# A minibinder for a plasmid stabilization protein

The target was a plasmid stabilization protein from Verrucomicrobiae, possibly a single domain of it: MTYEFHPAAEQEYADAAHWYEDQVEGLGGRFAAAIGQAVMSILKEPGRFQHLGDGLRVFRLNRWPYKLYYGYDQGGSHIRIVCVMHQKRQPEYWMERLRR

The starting design was a 93-residue minibinder: DSEKAQRLYQKMFKIAFELQELLEELEEAKNPSSKSKPSKRSISEILKDIRKVVKELEEAIEEYVKEDPDAEKKIQMAKFQVRIGKKAIRKAQ

Predicted structure:
């Protein structure tokens, strides 16, 4: 099983981690670890999390106000993280990423 | 080569996740919480591993960058982890 981040999702992940670290020393590292654990959970069971249609799925972090949107074709071998999104945002701004 | 670049990307991110876990362990050791299980290792032992893994991550980033001309957009979290790891090492001196 392989994976990648869409470049914009990579930027969102990095920006959020930097922001948290600027608020409280060590907090950015905790956020980054939580995202990493979420990615590992997705890689272990990519078909387990809520399906939104057309291979798009969402992983919700319980202790952080963030979601991971990812693409996974059923039975496939590749995961693409398309958005690292704060819970209060709307998905319209990243939907074009699904078109590659 | 696309397949080599993908293997190096996966290697880099695996090492970055190892560093993320070590940094989380360090923070728990420095600031134990009643809601978290305490670290079994000393701060000194954790920092020793952080030094090793920061060096490994820097090397993995360099290898990946050589193989992917678009790497700058894909290494920002790994670079963040290197920066945080180095900061933790400096504060222990």
């Amino acid at each position: 099983m392989t994976y990648e981040f869409h470049p914009a999702a990579e930027q969102e992940y990095a920006d959020a981690a930097h922001w948290y670290e600027d608020q409280v020393e060590g907090l950015g590292g905790r956020f980054a670890a939580a995202i990493g654990q979420a990615v590992m959970s997705i890689l272990k069971e990519p078909g387990r999390f809520q399906h939104l249609g057309d291979g798009l799925r969402v992983f919700r972090l319980n202790r952080w106000p963030y979601k991971l949107y990812y693409g996974y074709d059923q039975g496939g071998s590749h995961i693409r993280i398309v958005c690292v999104m704060h819970q209060k945002r709307q998905p319209e701004y990243w939907m074009e990423r699904l078109r590659r | 080569d696309s397949e080599k670049a993908q293997r190096l990307y996966q290697k880099m991110f695996k090492i970055a996740f190892e560093l993320q876990e070590l940094l989380e362990e360090l923070e728990e050791a420095k600031n134990p919480s009643s809601k978290s299980k305490p670290s079994k290792r000393s701060i000194s032992e954790i920092l020793k591993d952080i030094r090793k893994v920061v060096k490994e991550l820097e090397e993995a980033i360099e290898e990946y960058v050589k193989e992917d001309p678009d790497a700058e957009k894909k290494i920002q979290m790994a670079k963040f982890q290197v920066r945080i790891g180095k900061k933790a090492i400096r504060k222990a001196q």

The site combined a strand with a helical face. Binder helix 1 lay along the target's strand, T2 to F5, and reached its helical residues Y13, A33, G36 and M40. Binder helix 3 followed the target from P7 past E21 to E25 in a loop.

All structures and effects on binding came from computation, with nothing measured experimentally. Each mutant was built on, and compared with, the best design up to that point, called the working design.

## The strand and the helical face

The first mutant combined Y9F and K73Y, and its predicted effect was strongly negative. Binder Y9 had rested against target E4 and hydrogen-bonded to the backbone of F5, while binder K73 lay on target P7. Phenylalanine lacks tyrosine's hydroxyl, so a lost bond was a plausible cause, but the mutant could not be placed reliably and either swap might have been responsible.

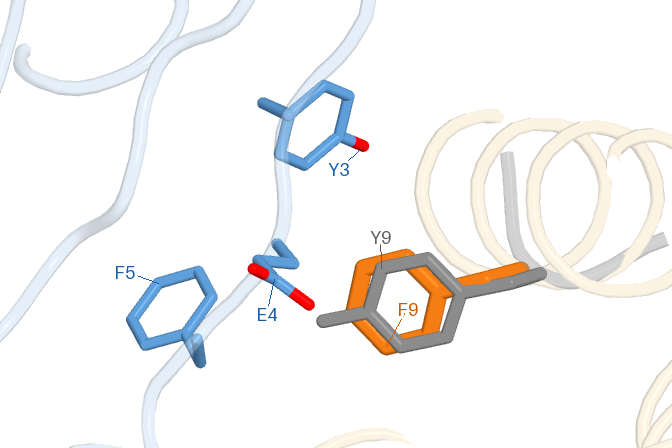
Y9F beside target Y3, E4 and F5, with the old side chain in gray, the new one in orange and target residues in blue. Only one of the repeated predictions is pictured each time, with dashes for its possible hydrogen bonds; only those that persist from model to model count as bonds in the text.

Y9L, F13L and Q76R together were predicted to be severely damaging. In the working design, binder Y9 and F13 covered the target's strand from Y3 to F5, and binder Q76 hydrogen-bonded to target E10 and Q11. The smaller leucines may have covered the strand poorly, although no dependable model of the complex emerged to show it.

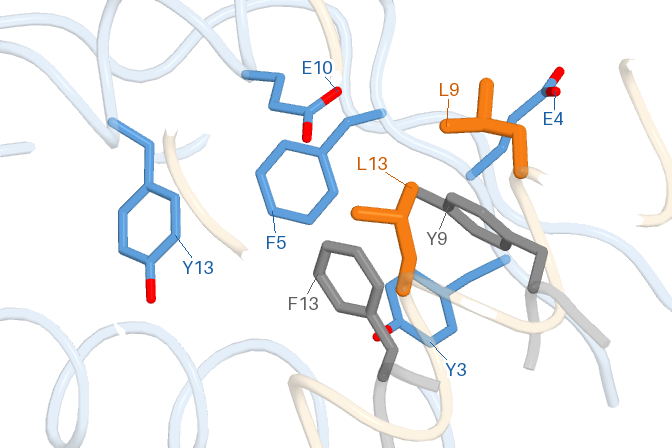
F13L and Y9L with target Y3, E4, F5, E10 and Y13.

The swaps K35Y, Q76P and M77I were predicted to stabilize the complex, and all were carried forward. On helix 3, P76 sat against target E10, giving up the glutamine's hydrogen bonds. Binder I77 kept the backbone bond to target E10 and the packing on E10 and Y13, but no longer reached A14 or A17. Binder loop position 35 had no lasting contact before or after. Fewer contacts hardly explained a gain; perhaps the less flexible proline and isoleucine cost less to hold in place.

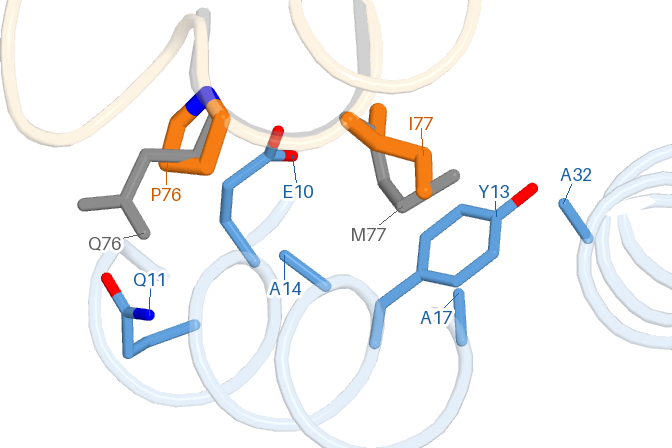
M77I and Q76P with target E10, Q11, Y13, A14 and A17.

Pairing K73F with I84K was predicted to destabilize the complex greatly. Both positions belonged to helix 3, where K73 had met target P7 and I84 had leaned on target E21. A lysine near a glutamate might suggest a salt bridge, but the mutant had no trustworthy bound arrangement. Isoleucine's nonpolar packing may have mattered more than charge, though K73F could also have done the harm.

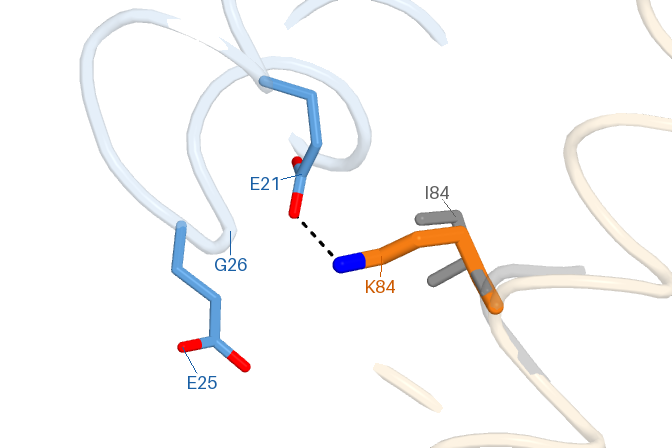
I84K near target E21, E25 and G26.

For Q6A, K74E and R83W, the predicted effect was negative. All three original binder residues had only grazed the target. A6 lost steady contact, E74 brushed target P7 and E10, and W83 settled against target H18 and E21. Meanwhile, binder I77 lost its backbone bond to target E10, and binder F80 its packing on target E21. The bulky tryptophan may have competed with its neighbor, and the new glutamate may have been repelled by E10.

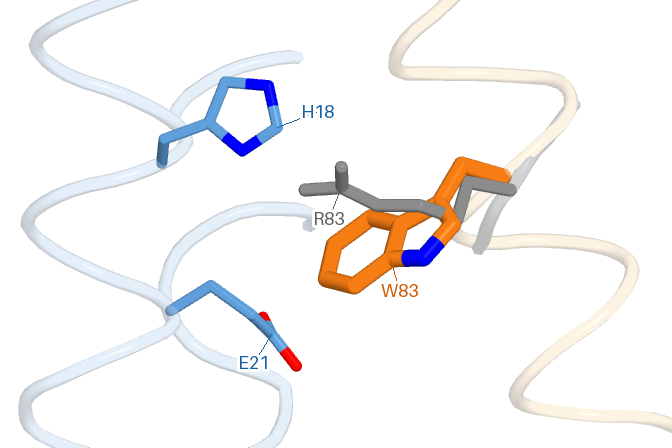
R83W beside target H18 and E21.

## Helix 1 and the loop beyond it

F13M with F17R was predicted to be advantageous, and this mutant became the working design. Binder M13 kept the contact with target F5 but let go of Y3, and binder Q10 also stopped packing against that tyrosine. Binder F17 had been lying on target G36 and Q37, whereas R17 lay on M40. Arginine offers a nonpolar stem for packing and a charged tip that can stay in water, which may have suited this spot, but the two swaps' contributions were not separated.

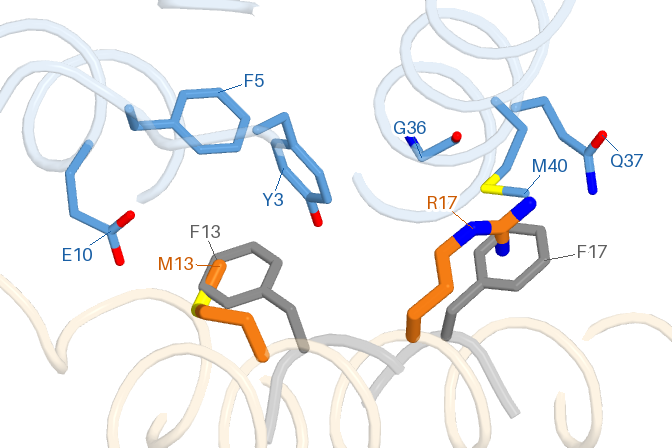
F17R and F13M with target Y3, F5, G36, Q37 and M40.

The mutant carrying Y9Q and R17Y had a strongly negative predicted effect. Binder Q9 only skimmed target Y3, leaving E4, and binder Y17 met target Q37 in place of M40. The losses spread along the helix: Q10 no longer bonded to the backbone of target Y3, M13 left target F5, and Q20 lost its bond to target Y13. The pattern suggested that helix 1 as a whole had been unseated.

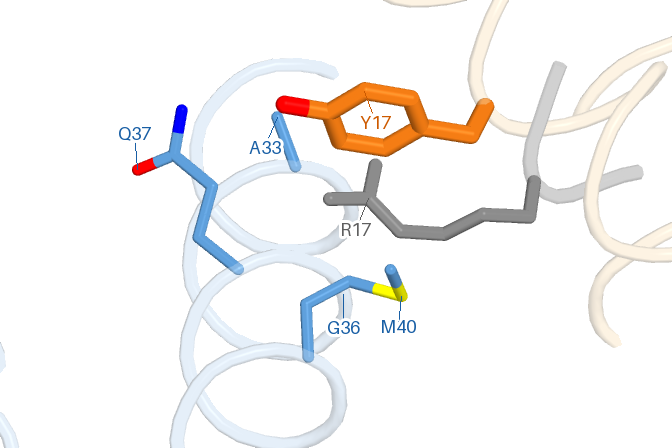
R17Y with target A33, G36, Q37 and M40.

N31M alone was predicted to be damaging. This binder loop position made no persistent contact with the target as either residue, so the interface offered no explanation. Asparagine readily adopts turn conformations, and the loop may have depended on that ability.

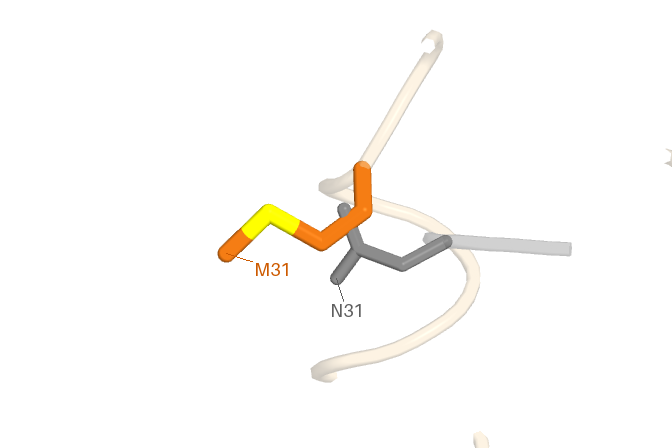
N31M, with no target residue near enough to draw.

Combining M13I, R17F and Q20Y was predicted to destabilize the complex severely. Binder I13 touched target Y3 instead of F5, F17 covered target G36 and M40, and I77 regained target A14. Binder Y20 lay on target A33 and G36, without the glutamine's hydrogen bonds to target Y13 and the A32 backbone. The added nonpolar surface apparently could not make up for the lost bonds and altered fit.

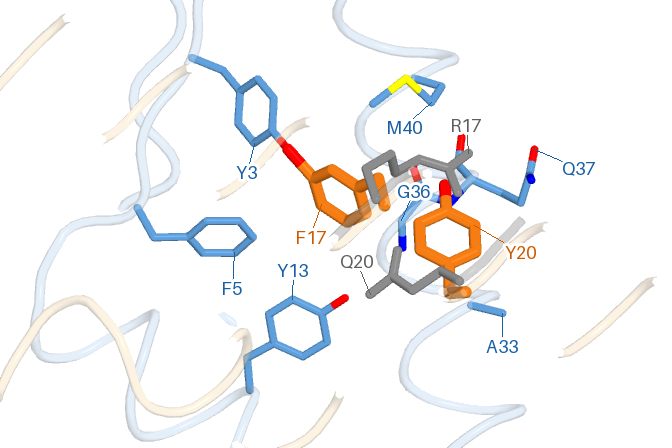
Q20Y and R17F with target Y13, A33, G36 and M40.

## The middle of helix 3 and the length of helix 1

The single swap F80D was predicted to be highly damaging. Binder F80 had spread its ring across target A17, H18, E21, G28, G29 and A32, where small alanines and glycines left room for a broad side chain. With aspartate, the binder found no reliable position. A short, charged group would probably leave that space unfilled while sitting unfavorably close to E21.

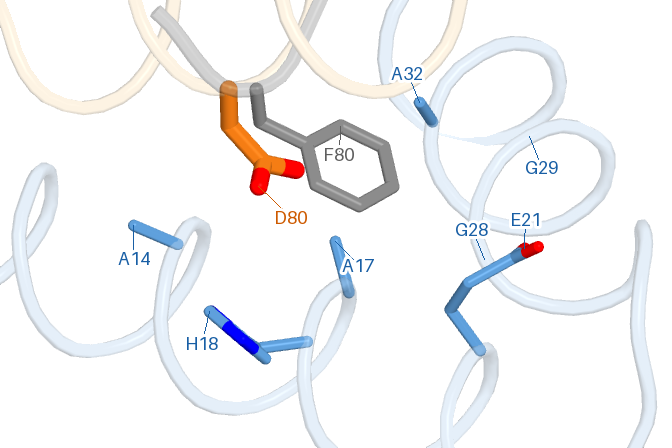
F80D among target A17, H18, E21, G28, G29 and A32.

Q6M had a positive predicted effect and joined the working design. Near the start of helix 1, methionine only brushed target E4, as glutamine had. The new contact appeared much farther along the helix, a hydrogen bond from binder E24 to target Q37. Methionine favors helices and may have adjusted how this one sat, but its own contact did not account for the gain.

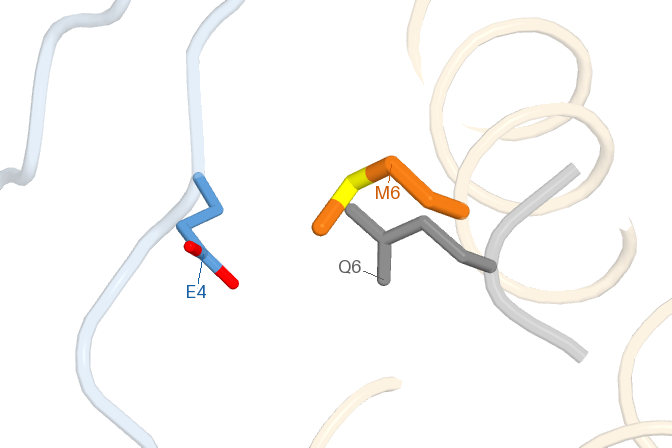
Q6M near target E4.

E27A, late in helix 1, was predicted to destabilize the complex. Neither glutamate nor alanine engaged the target consistently, so the contacts left this result unexplained.

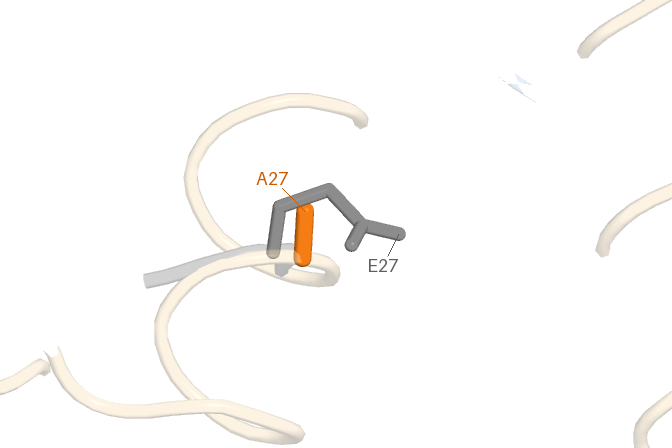
E27A, with no target residue within drawing distance.

When E27A was paired with K14A, the combination was predicted to be tolerated, with essentially no change, and the working design was kept. Both helix 1 positions lacked steady target contacts, although binder E24 lost its bond to target Q37. Removing the lysine seemed to offset removing the glutamate, possibly by restoring the binder's net charge.

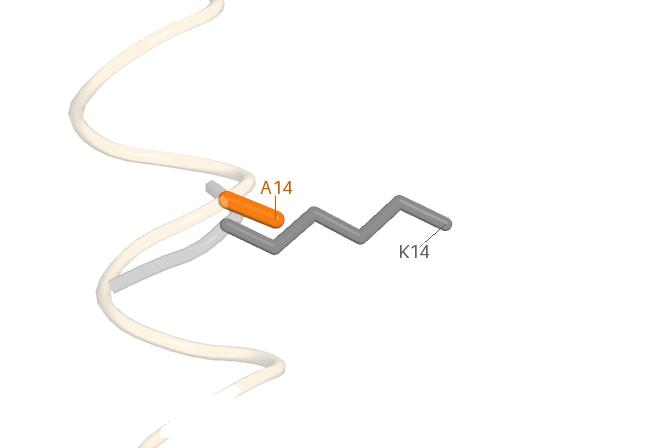
K14A, with no target residue close enough to appear.

The predicted effect of R17F, Q20A and E24K was negative. Binder R17, which by now hydrogen-bonded to target Y3, gave way to a ring touching target Y3, Y13, G36, V39 and M40. Binder A20 and K24 still met target A33, but their predecessors' bonds to target Y13, A32 and Q37 were gone. Binder E21 took over the bond to Q37, and binder Q10 regained packing on target Y3. Wider packing again seemed a poor exchange for the polar contacts of helix 1.

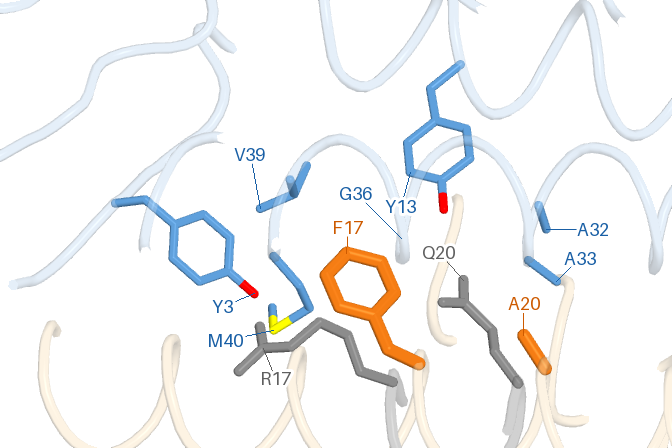
R17F and Q20A with target Y3, Y13, A32, A33, G36, V39 and M40.

## Helix 3 and its neighbors on helix 1

R17Q together with P76Y was predicted to be damaging. Binder Y76 lay against target E10, Q11 and A14 and hydrogen-bonded to E10 and Q11, while binder M13, K74 and I77 also gained packing. However, Q17 kept target M40 without the bond to Y3, Q20 lost its bonds to target Y13 and A32, and F80 slipped off target E21. Local gains may have come at the expense of the overall fit.

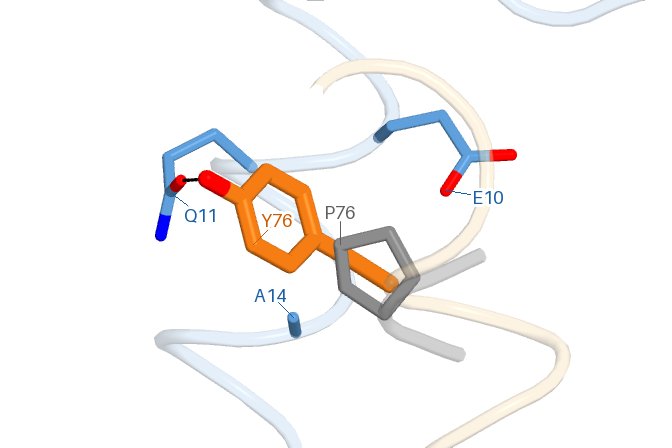
P76Y beside target E10, Q11 and A14.

Q20S with K74R had a neutral predicted effect and was not carried forward. The short serine touched target A33 but lacked the glutamine's hydrogen bonds. Binder R74 turned a glancing approach into a salt bridge with target E4, a bond to the F5 backbone and packing on P7. A gain on one helix plausibly balanced a loss on the other.

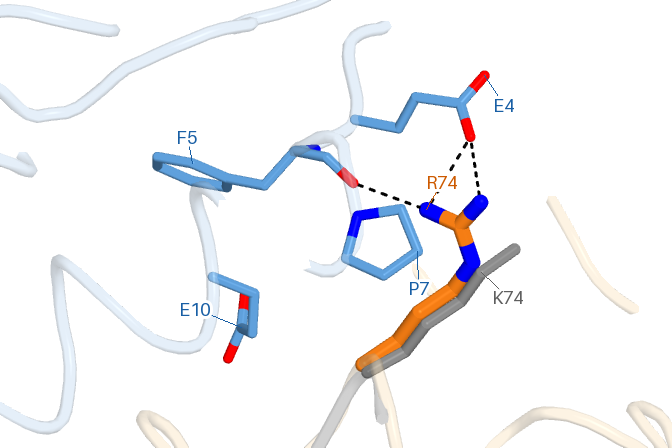
K74R with target E4, F5, P7 and E10.

At the end of helix 3, K91H was predicted to destabilize the complex. Lysine had lain along target E25 and formed a salt bridge with it, whereas histidine made only a hydrogen bond. Being shorter and mostly uncharged at neutral pH, histidine was probably a poorer partner for this acidic loop residue.

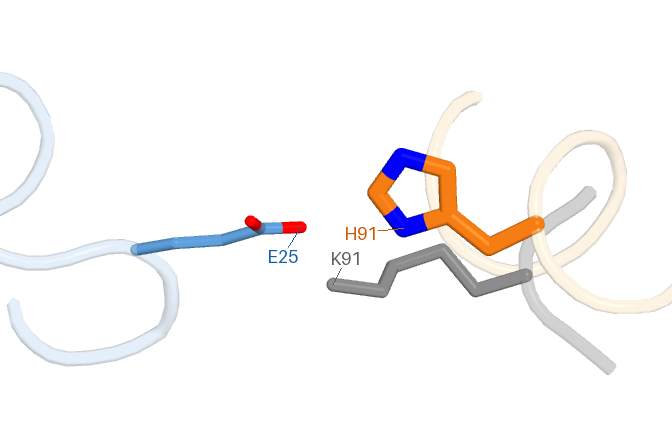
K91H beside target E25.

For F80I with K91N, the predicted effect was strongly negative. No convincing complex was obtained. Branched isoleucine could hardly reproduce the flat ring lying over target G28 and G29, and asparagine could not form a salt bridge with target E25, so both swaps may have contributed.

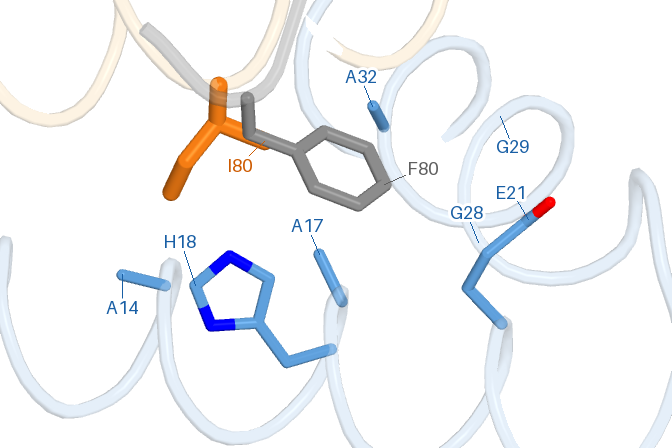
F80I among target A17, H18, E21, G28, G29 and A32.

F80L on its own was predicted to be severely damaging. Leucine kept the position nonpolar, yet the binder again could not be placed with confidence. Taken with the aspartate and isoleucine mutants, this suggested that the patch around target A17 and G28 needed the size and flatness of phenylalanine as well as its hydrophobicity.

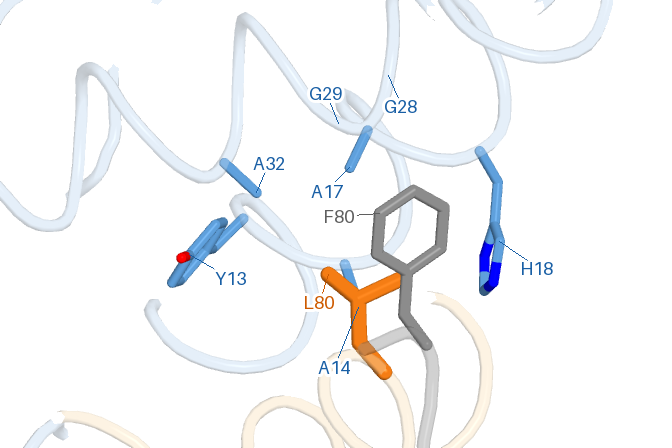
F80L with target A17, H18, G28, G29 and A32.

## The whole interface

The best design overall carried Q6M, F13M, F17R, K35Y, Q76P and M77I: DSEKAMRLYQKMMKIARELQELLEELEEAKNPSSYSKPSKRSISEILKDIRKVVKELEEAIEEYVKEDPDAEKKIPIAKFQVRIGKKAIRKAQ

Relative to the starting design, the predicted effect of these swaps was strongly positive, and the interface was modelled with confidence.

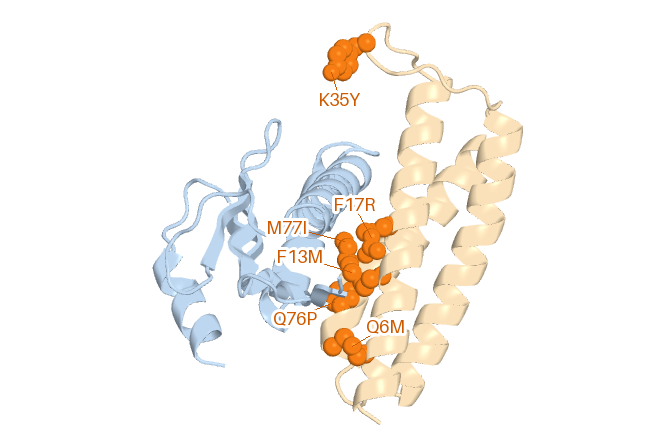
The final complex, with the target in pale blue, the binder in pale orange and side chains that differ from the start as orange spheres.

On binder helix 3, the predictions most clearly favored F80, a flat aromatic ring over the target's alanine- and glycine-rich patch. They also favored a long, positive side chain at 91 for target E25. Nearby, the best design retained nonpolar I84 and positive K87 against target E21. Earlier in the helix, K73 met target P7, and compact P76 and I77, adopted together, fitted against target E10.

On binder helix 1, the predictions favored keeping Y9 and Q10 hydrogen-bonded to the backbone of the target's strand, with nonpolar M13 on target F5 and methionine at peripheral position 6. Long polar side chains followed: R17 for target Y3 and M40, Q20 for target Y13 and A32, and E24 for target Q37.

The predictions disfavored aliphatic or acidic replacements for binder F80, loss of the charge at 91, and every combination that replaced Y9. Even swaps without steady target contact, such as N31M, could carry a predicted cost, and extra packing was disfavored when it came at the price of established hydrogen bonds.